# Shaping a minibinder for a Streptomyces carrier domain

How does a small protein hold on to a mostly helical surface where oily and polar groups lie side by side? Burying hydrocarbon is generally rewarding, but a polar group stripped of water needs a new partner. That is the problem posed by our target, a carrier domain-containing protein from Streptomyces.

The target sequence, which may be one domain of the protein: MARTVRRIWADVLEVDIASIDLHHSDFFELGGYSLLALQSIGRLLAEYGVDEVASVELEGALLNRLFEDATPMAQAECLVAGGHGGAAPGGDAGP

The starting design, a minibinder of 91 residues: SKLANYIPLYHLIIAHQVGIRARVVAEEAYRNRAIVTYEDGTRIIDDYRVDPKDPDLVYSKIRIEKNGVVIERRNAILRRKPKGGYRVIEQ

Predicted structure:
């Protein structure tokens, strides 16, 4: 999950993925700003297949979390708290 | 950890809360004022200042304008966290 956030940030911010530490790198210190935050969050929601209704609420939560803690890990934790993220979490009933 | 980078993000949070659905077309910051402009002509203007005695406290005075008319006002106190980022402390 946090590795996916890092990959998206590297792409959106146009920085080397190896320069992003999952626990300590700050989105805004890497050159991010609010429009790029919207781009990164939109890609993250699409990556995890978050439906349109859930995306409205989760976008708000991800914005708040980025404001309070601008690390890749914090974004990943927010997705988990919302019931999203994580590769192949146990055989879910999905559709 | 620059405050000027965090204030426009706070505006997007406010816009989300009040249900603004238009796209952002501009963001501006000058001195202690930050402005987000939406394609429908809506603007969010934040006149913010740091507490003179506590550099971790920021007072945010927000107004939302549409066609030059103020349609909403919000005030907030933000507290800087030790590791960076801010926490909203409502009054």
């Amino acid at each position: 999950m946090a590795r996916t956030v890092r990959r998206i940030w590297a792409d959106v911010l146009e920085v080397d993925i190896a320069s992003i530490d999952l626990h300590h790198s700050d989105f805004f210190e890497l050159g991010g700003y609010s429009l790029l935050a919207l781009q990164s969050i939109g890609r993250l929601l699409a990556e995890y297949g978050v439906d349109e209704v859930a995306s409205v609420e989760l976008e708000g939560a991800l914005l708040n979390r980025l404001f309070e803690d601008a690390t890749p890990m914090a974004q990943a934790e927010c997705l988990v708290a919302g019931g999203h993220g994580g590769a192949a979490p146990g055989g879910d009933a999905g559709p | 950890s620059k405050l000027a980078n965090y204030i426009p993000l706070y505006h997007l949070i406010i816009a989300h809360q009040v249900g603004i659905r238009a796209r952002v077309v501009a963001e501006e910051a000058y001195r202690n004022r930050a402005i987000v402009t939406y394609e429908d002509g809506t603007r969010i203007i934040d006149d913010y200042r740091v507490d003179p005695k506590d550099p971790d406290l920021v007072y945010s005075k927000i107004r939302i304008e549409k066609n030059g008319v103020v349609i909403e006002r919000r005030n907030a106190i933000l507290r800087r966290k030790p590791k960076g980022g801010y926490r909203v402390i409502e009054q």

All structures and binding effects described here are predicted by computation, and none is measured. Each variant is made from, and compared with, the working design, the best so far. At first that is the starting design, which the model cannot place reliably on the target.

## 1. Positions 6 and 10

What happens with tryptophan in place of Tyr6 and valine in place of Tyr10, both in the binder's first helix? The variant is less likely to bind, by the model. One aromatic side chain grows and another disappears, but neither design docks convincingly, so no contacts explain the result.

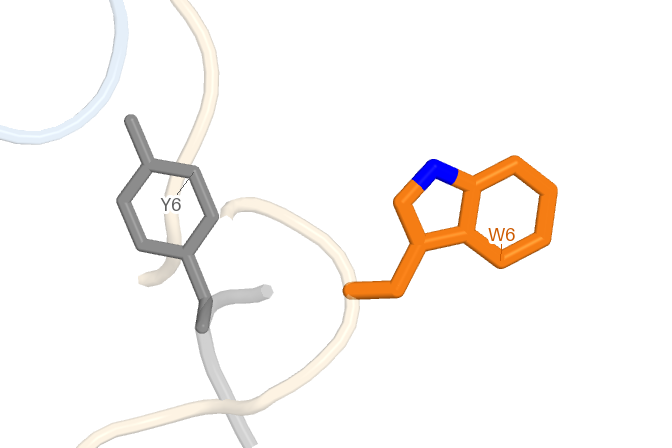
Tryptophan in place of Tyr6, with the old binder laid onto the new pose; old side chains are gray, new ones orange and target residues blue, though none is near enough to draw here. Each close-up shows one of several predicted models, with close polar atoms joined by dashes; the text follows the consensus of the predictions, so the two can differ.

## 2. Position 13

Does the same helix benefit from histidine in place of Ile13? The mutation is predicted to be harmful. A polar ring may be a poor substitute for hydrocarbon here, though without a trustworthy complex that is a guess.

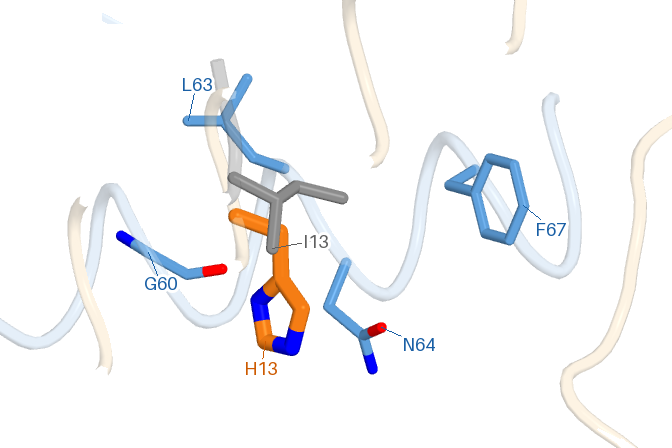
Histidine in place of Ile13, with target Gly60, Leu63, Asn64 and Phe67.

## 3. Positions 9 and 86

What about tryptophan in place of Leu9, in the first helix, with asparagine in place of Tyr86, in the sixth strand? The calculation disfavors the pair. One position gains bulk and the other loses a ring, but the docking remains uncertain and neither can be singled out.

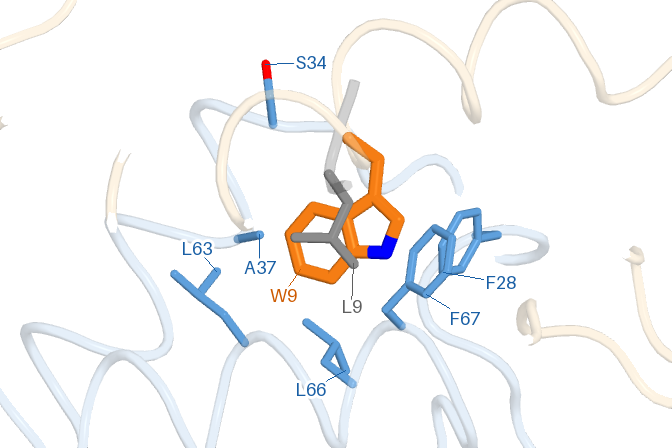
Tryptophan in place of Leu9, with target residues including Phe28, Leu63, Leu66 and Phe67.

## 4. Positions 9 and 86 again

Suppose we have asparagine in place of Leu9 and phenylalanine in place of Tyr86: what then? This too is predicted to weaken binding. The helix becomes more polar and the strand loses a hydroxyl, with no dependable interface to show which matters.

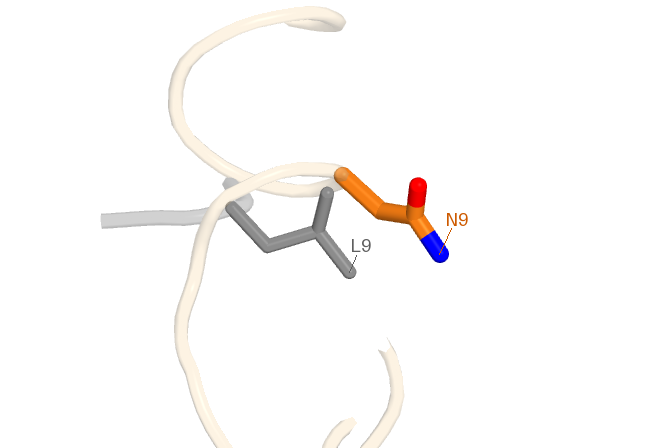
Asparagine in place of Leu9, with the old binder laid onto the new pose and no target residue near enough to draw.

## 5. Positions 27 and 31

What comes of valine in place of Glu27, in the first strand, and glycine in place of Arg31, in a loop? The calculation is about indifferent, and the starting design stays. Two opposite charges are gone, and neither new residue keeps a consistent contact with the target.

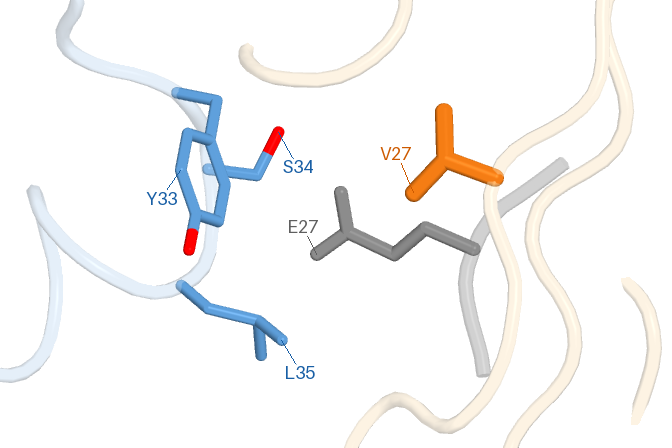
Valine in place of Glu27, with target Tyr33, Ser34 and Leu35.

## 6. Positions 5 and 27

How does the binder fare with histidine in place of Asn5 and glutamine in place of Glu27? By the model, it is far more likely to bind, and this variant becomes the working design.

Now there is a credible interface to read. His5, in the first helix, rests against target Phe28, while Gln27 hydrogen-bonds to target Ser34 and touches target Leu35. Histidine offers a flat ring to an aromatic neighbor, and glutamine keeps glutamate's reach without bringing a charge next to leucine. Either could account for the gain, since they arrive together.

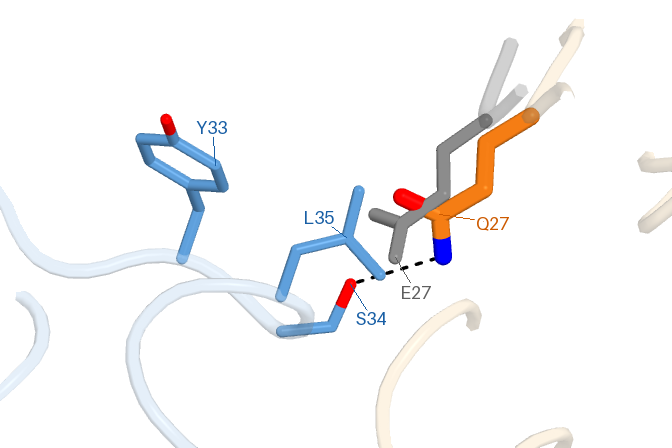
Glutamine in place of Glu27, with target Tyr33, Ser34 and Leu35.

## 7. Position 16

Would tryptophan in place of His16 suit the first helix? It is strongly disfavored by the calculation. His16 lies against target Val56, Glu59 and Gly60, hydrogen-bonding to the backbone of Val56 and Gly60. With tryptophan, the model no longer settles on a complex. The larger ring probably cannot fit so close to the target's helix or reproduce those bonds.

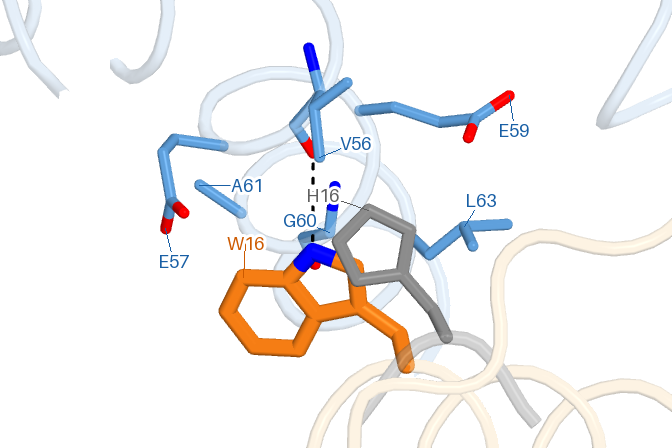
Tryptophan in place of His16, with target residues including Val56, Glu59 and Gly60.

## 8. Positions 78 and 85

What should we expect from phenylalanine in place of Leu78, in the fifth strand, and arginine in place of Gly85, in the sixth? Together they are predicted to weaken binding, and neither is kept.

Position 78 meets target Phe67 either way. Gly85 only grazes target Phe67 and Glu68, whereas Arg85 forms a salt bridge with target Asp69, and binder Val88 now reaches Phe67. However, binder Lys81 loses its hydrogen bond to the Glu68 backbone, and binder Tyr86 loses both its packing and its backbone hydrogen bond with Phe67. The new contacts apparently do not repay those losses.

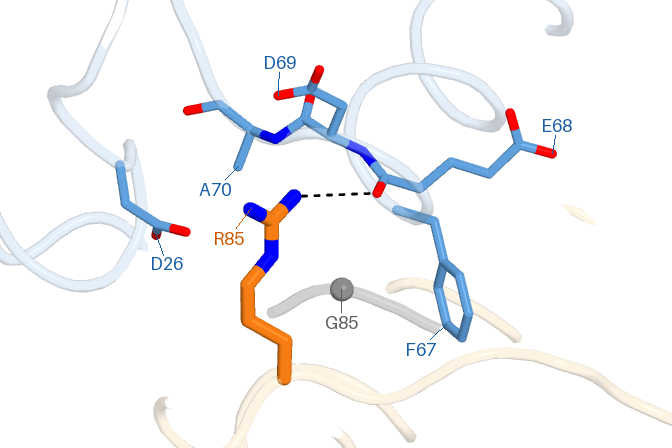
Arginine in place of Gly85, with target residues including Phe67, Glu68 and Asp69.

## 9. Positions 13 and 72

Which way do methionine in place of Ile13 and alanine in place of Glu72 move the design? The pair is predicted to be helpful, and both enter the working design.

Met13 touches the same target residues as isoleucine: Leu63, Asn64 and Phe67. Position 72, in the fifth strand, has no lasting contact before or after. Flexible, unbranched methionine may fit this patch better while staying nonpolar, unlike the earlier histidine, but its effect cannot be separated from alanine's.

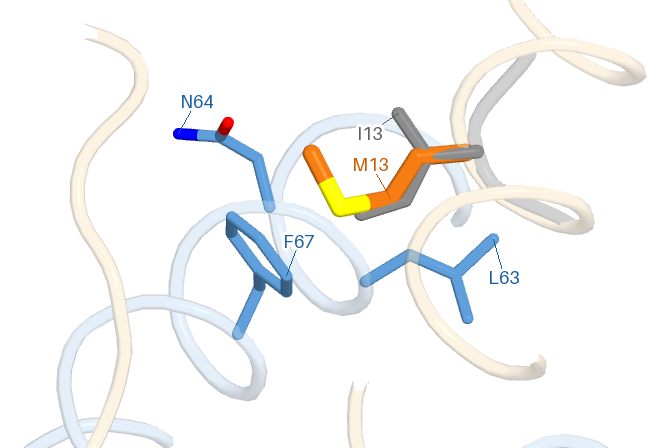
Methionine in place of Ile13, with target Leu63, Asn64 and Phe67.

## 10. Positions 5 and 6

What follows from asparagine in place of His5 and phenylalanine in place of Tyr6? Binding becomes less likely, by the model. Both positions still touch target Phe28, and position 6 still meets target Phe67, but binder Gln27 loses contact with target Leu35. A small shift in the binder's seating could explain this, whichever mutation causes it.

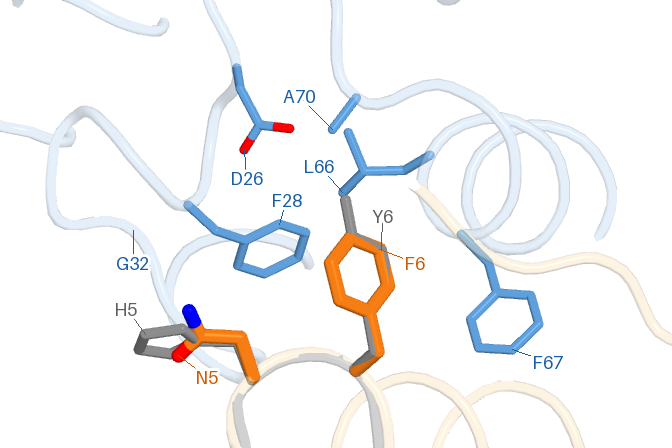
Asparagine in place of His5 and phenylalanine in place of Tyr6, with target residues including Asp26, Phe28 and Phe67.

## 11. Position 21

In one of the binder's loops, what does phenylalanine in place of Arg21 do? The calculation disfavors it. Arginine only brushes target Val56, and phenylalanine makes fuller contact, so the contacts do not explain the loss. Added hydrophobic contact is no guarantee of a better prediction.

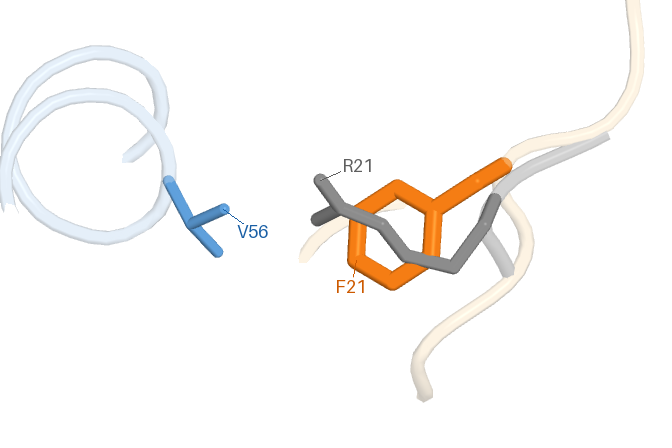
Phenylalanine in place of Arg21, with target Val56.

## 12. Position 78

And tyrosine in place of Leu78, on its own? It is predicted to strengthen binding and joins the working design. Both side chains lie against target Phe67, but a ring may offer it a broader face. The earlier phenylalanine came with Arg85, so we cannot tell whether tyrosine's hydroxyl matters or that companion masked a useful ring.

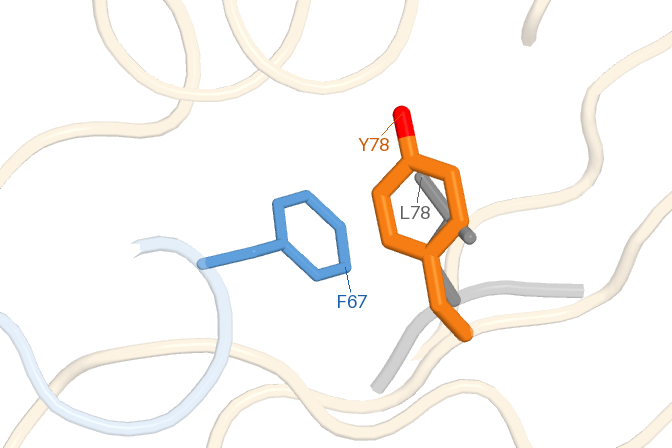
Tyrosine in place of Leu78, with target Phe67.

## 13. Positions 9 and 10

How does the first helix take asparagine in place of Leu9 and tryptophan in place of Tyr10? The variant is far less likely to bind, by the model. Leu9 nestles among target Phe28, Leu66 and Phe67, and Tyr10 also leans on Phe67; after the mutations, no reliable arrangement remains. An amide probably suits that oily patch poorly, consistent with the earlier Asn9 variant, though tryptophan's bulk may contribute.

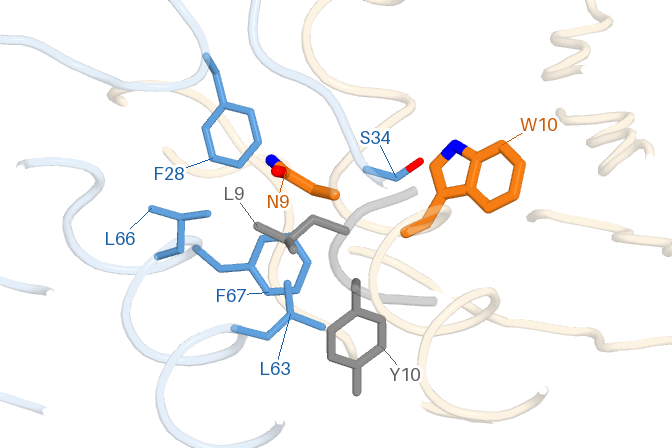
Asparagine in place of Leu9 and tryptophan in place of Tyr10, with target residues including Phe28, Leu66 and Phe67.

## 14. Position 83

What is the effect of isoleucine in place of Lys83, a loop residue? It is predicted to be very harmful. Lys83 has no persistent contact with the target, yet the variant cannot be placed with confidence. The contacts give no explanation, though an effect on the loop's shape is possible.

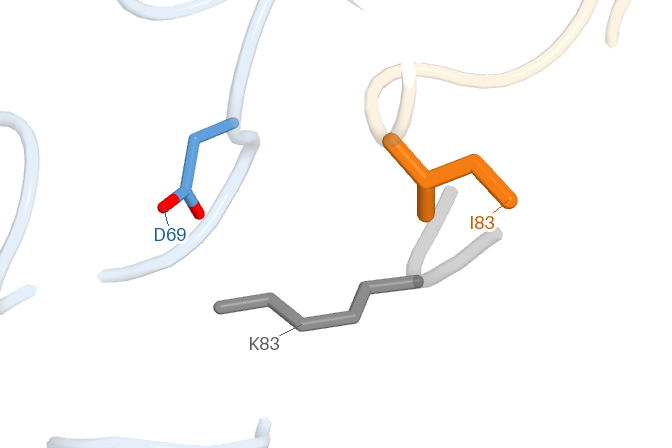
Isoleucine in place of Lys83, with the variant laid onto the earlier design's pose and target Asp69 drawn.

## 15. Position 78 again

What if we put alanine in place of Tyr78? The mutation is predicted to weaken binding greatly. Tyrosine sits against target Phe67, and with alanine the docking becomes uncertain. A methyl group presumably falls short of a surface that leucine, phenylalanine and tyrosine all reach.

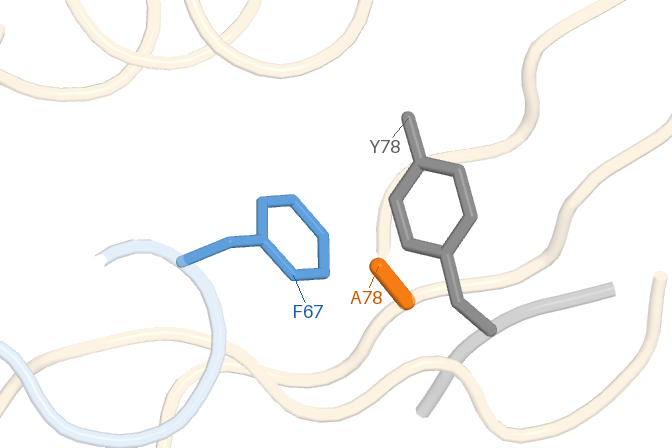
Alanine in place of Tyr78, with target Phe67.

## 16. Positions 9 and 10 again

Where do proline in place of Leu9 and phenylalanine in place of Tyr10 lead? The calculation strongly disfavors them. The original pair covers target Phe28, Leu66 and Phe67, whereas the variant finds no convincing fit. Proline lacks the backbone hydrogen that a helix uses for bonding, making it a plausible cause, but the lost tyrosine hydroxyl is not tested separately.

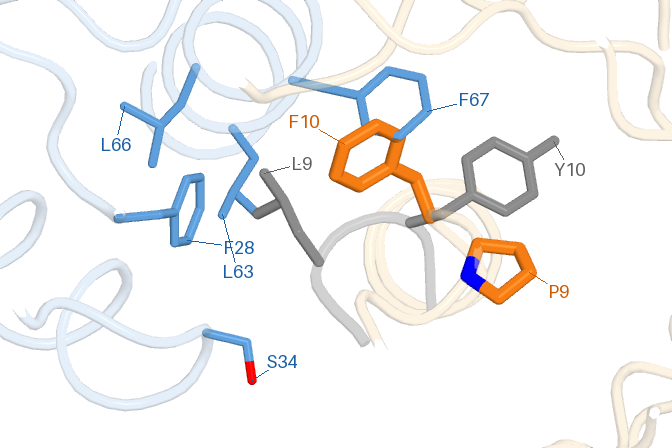
Proline in place of Leu9 and phenylalanine in place of Tyr10, laid onto the earlier design's pose, with target residues including Phe28, Leu66 and Phe67.

## What this target wants from a binder

The best design overall is variant 12, which carries His5, Met13, Gln27, Ala72 and Tyr78. By the model, it is far more likely to bind than the starting design, and its interface is predicted with confidence.

Its sequence: SKLAHYIPLYHLMIAHQVGIRARVVAQEAYRNRAIVTYEDGTRIIDDYRVDPKDPDLVYSKIRIEKNGVVIARRNAIYRRKPKGGYRVIEQ

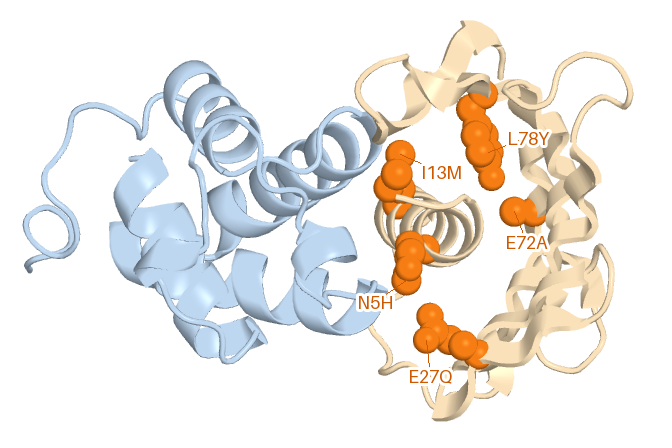
The final complex, with the target pale blue, the binder pale orange and the side chains that differ from the start as orange spheres.

The predictions favor a binder that surrounds target Phe67 and Phe28 with aromatic and nonpolar side chains. From the binder's first helix, Tyr6 and Leu9 meet both rings, His5 meets Phe28, and Tyr10 and Met13 meet Phe67. From the strands, Tyr78 and Tyr86 also close on Phe67, with tyrosine preferred to leucine at 78 and greatly preferred to alanine. Binder Leu12 and Val24, neither varied here, extend the cover to target Leu35.

Around this core, the favored design supplies hydrogen bonds. Compact His16 reaches the backbone of target Val56 and Gly60, neutral Gln27 pairs with target Ser34, and Tyr6 with target Asp26. Binder Lys81 and the backbone of Tyr86 engage the target's backbone at Glu68 and Phe67, respectively.

The predictions argue against a bulky ring at 16, a tiny side chain at 78, and hydrophobic replacements for the binder's loop residues Arg21 and Lys83. With less certainty, since the mutations come in pairs, they also discourage polar, oversized or helix-breaking residues at 9, and a salt bridge gained at the expense of existing packing and backbone hydrogen bonds.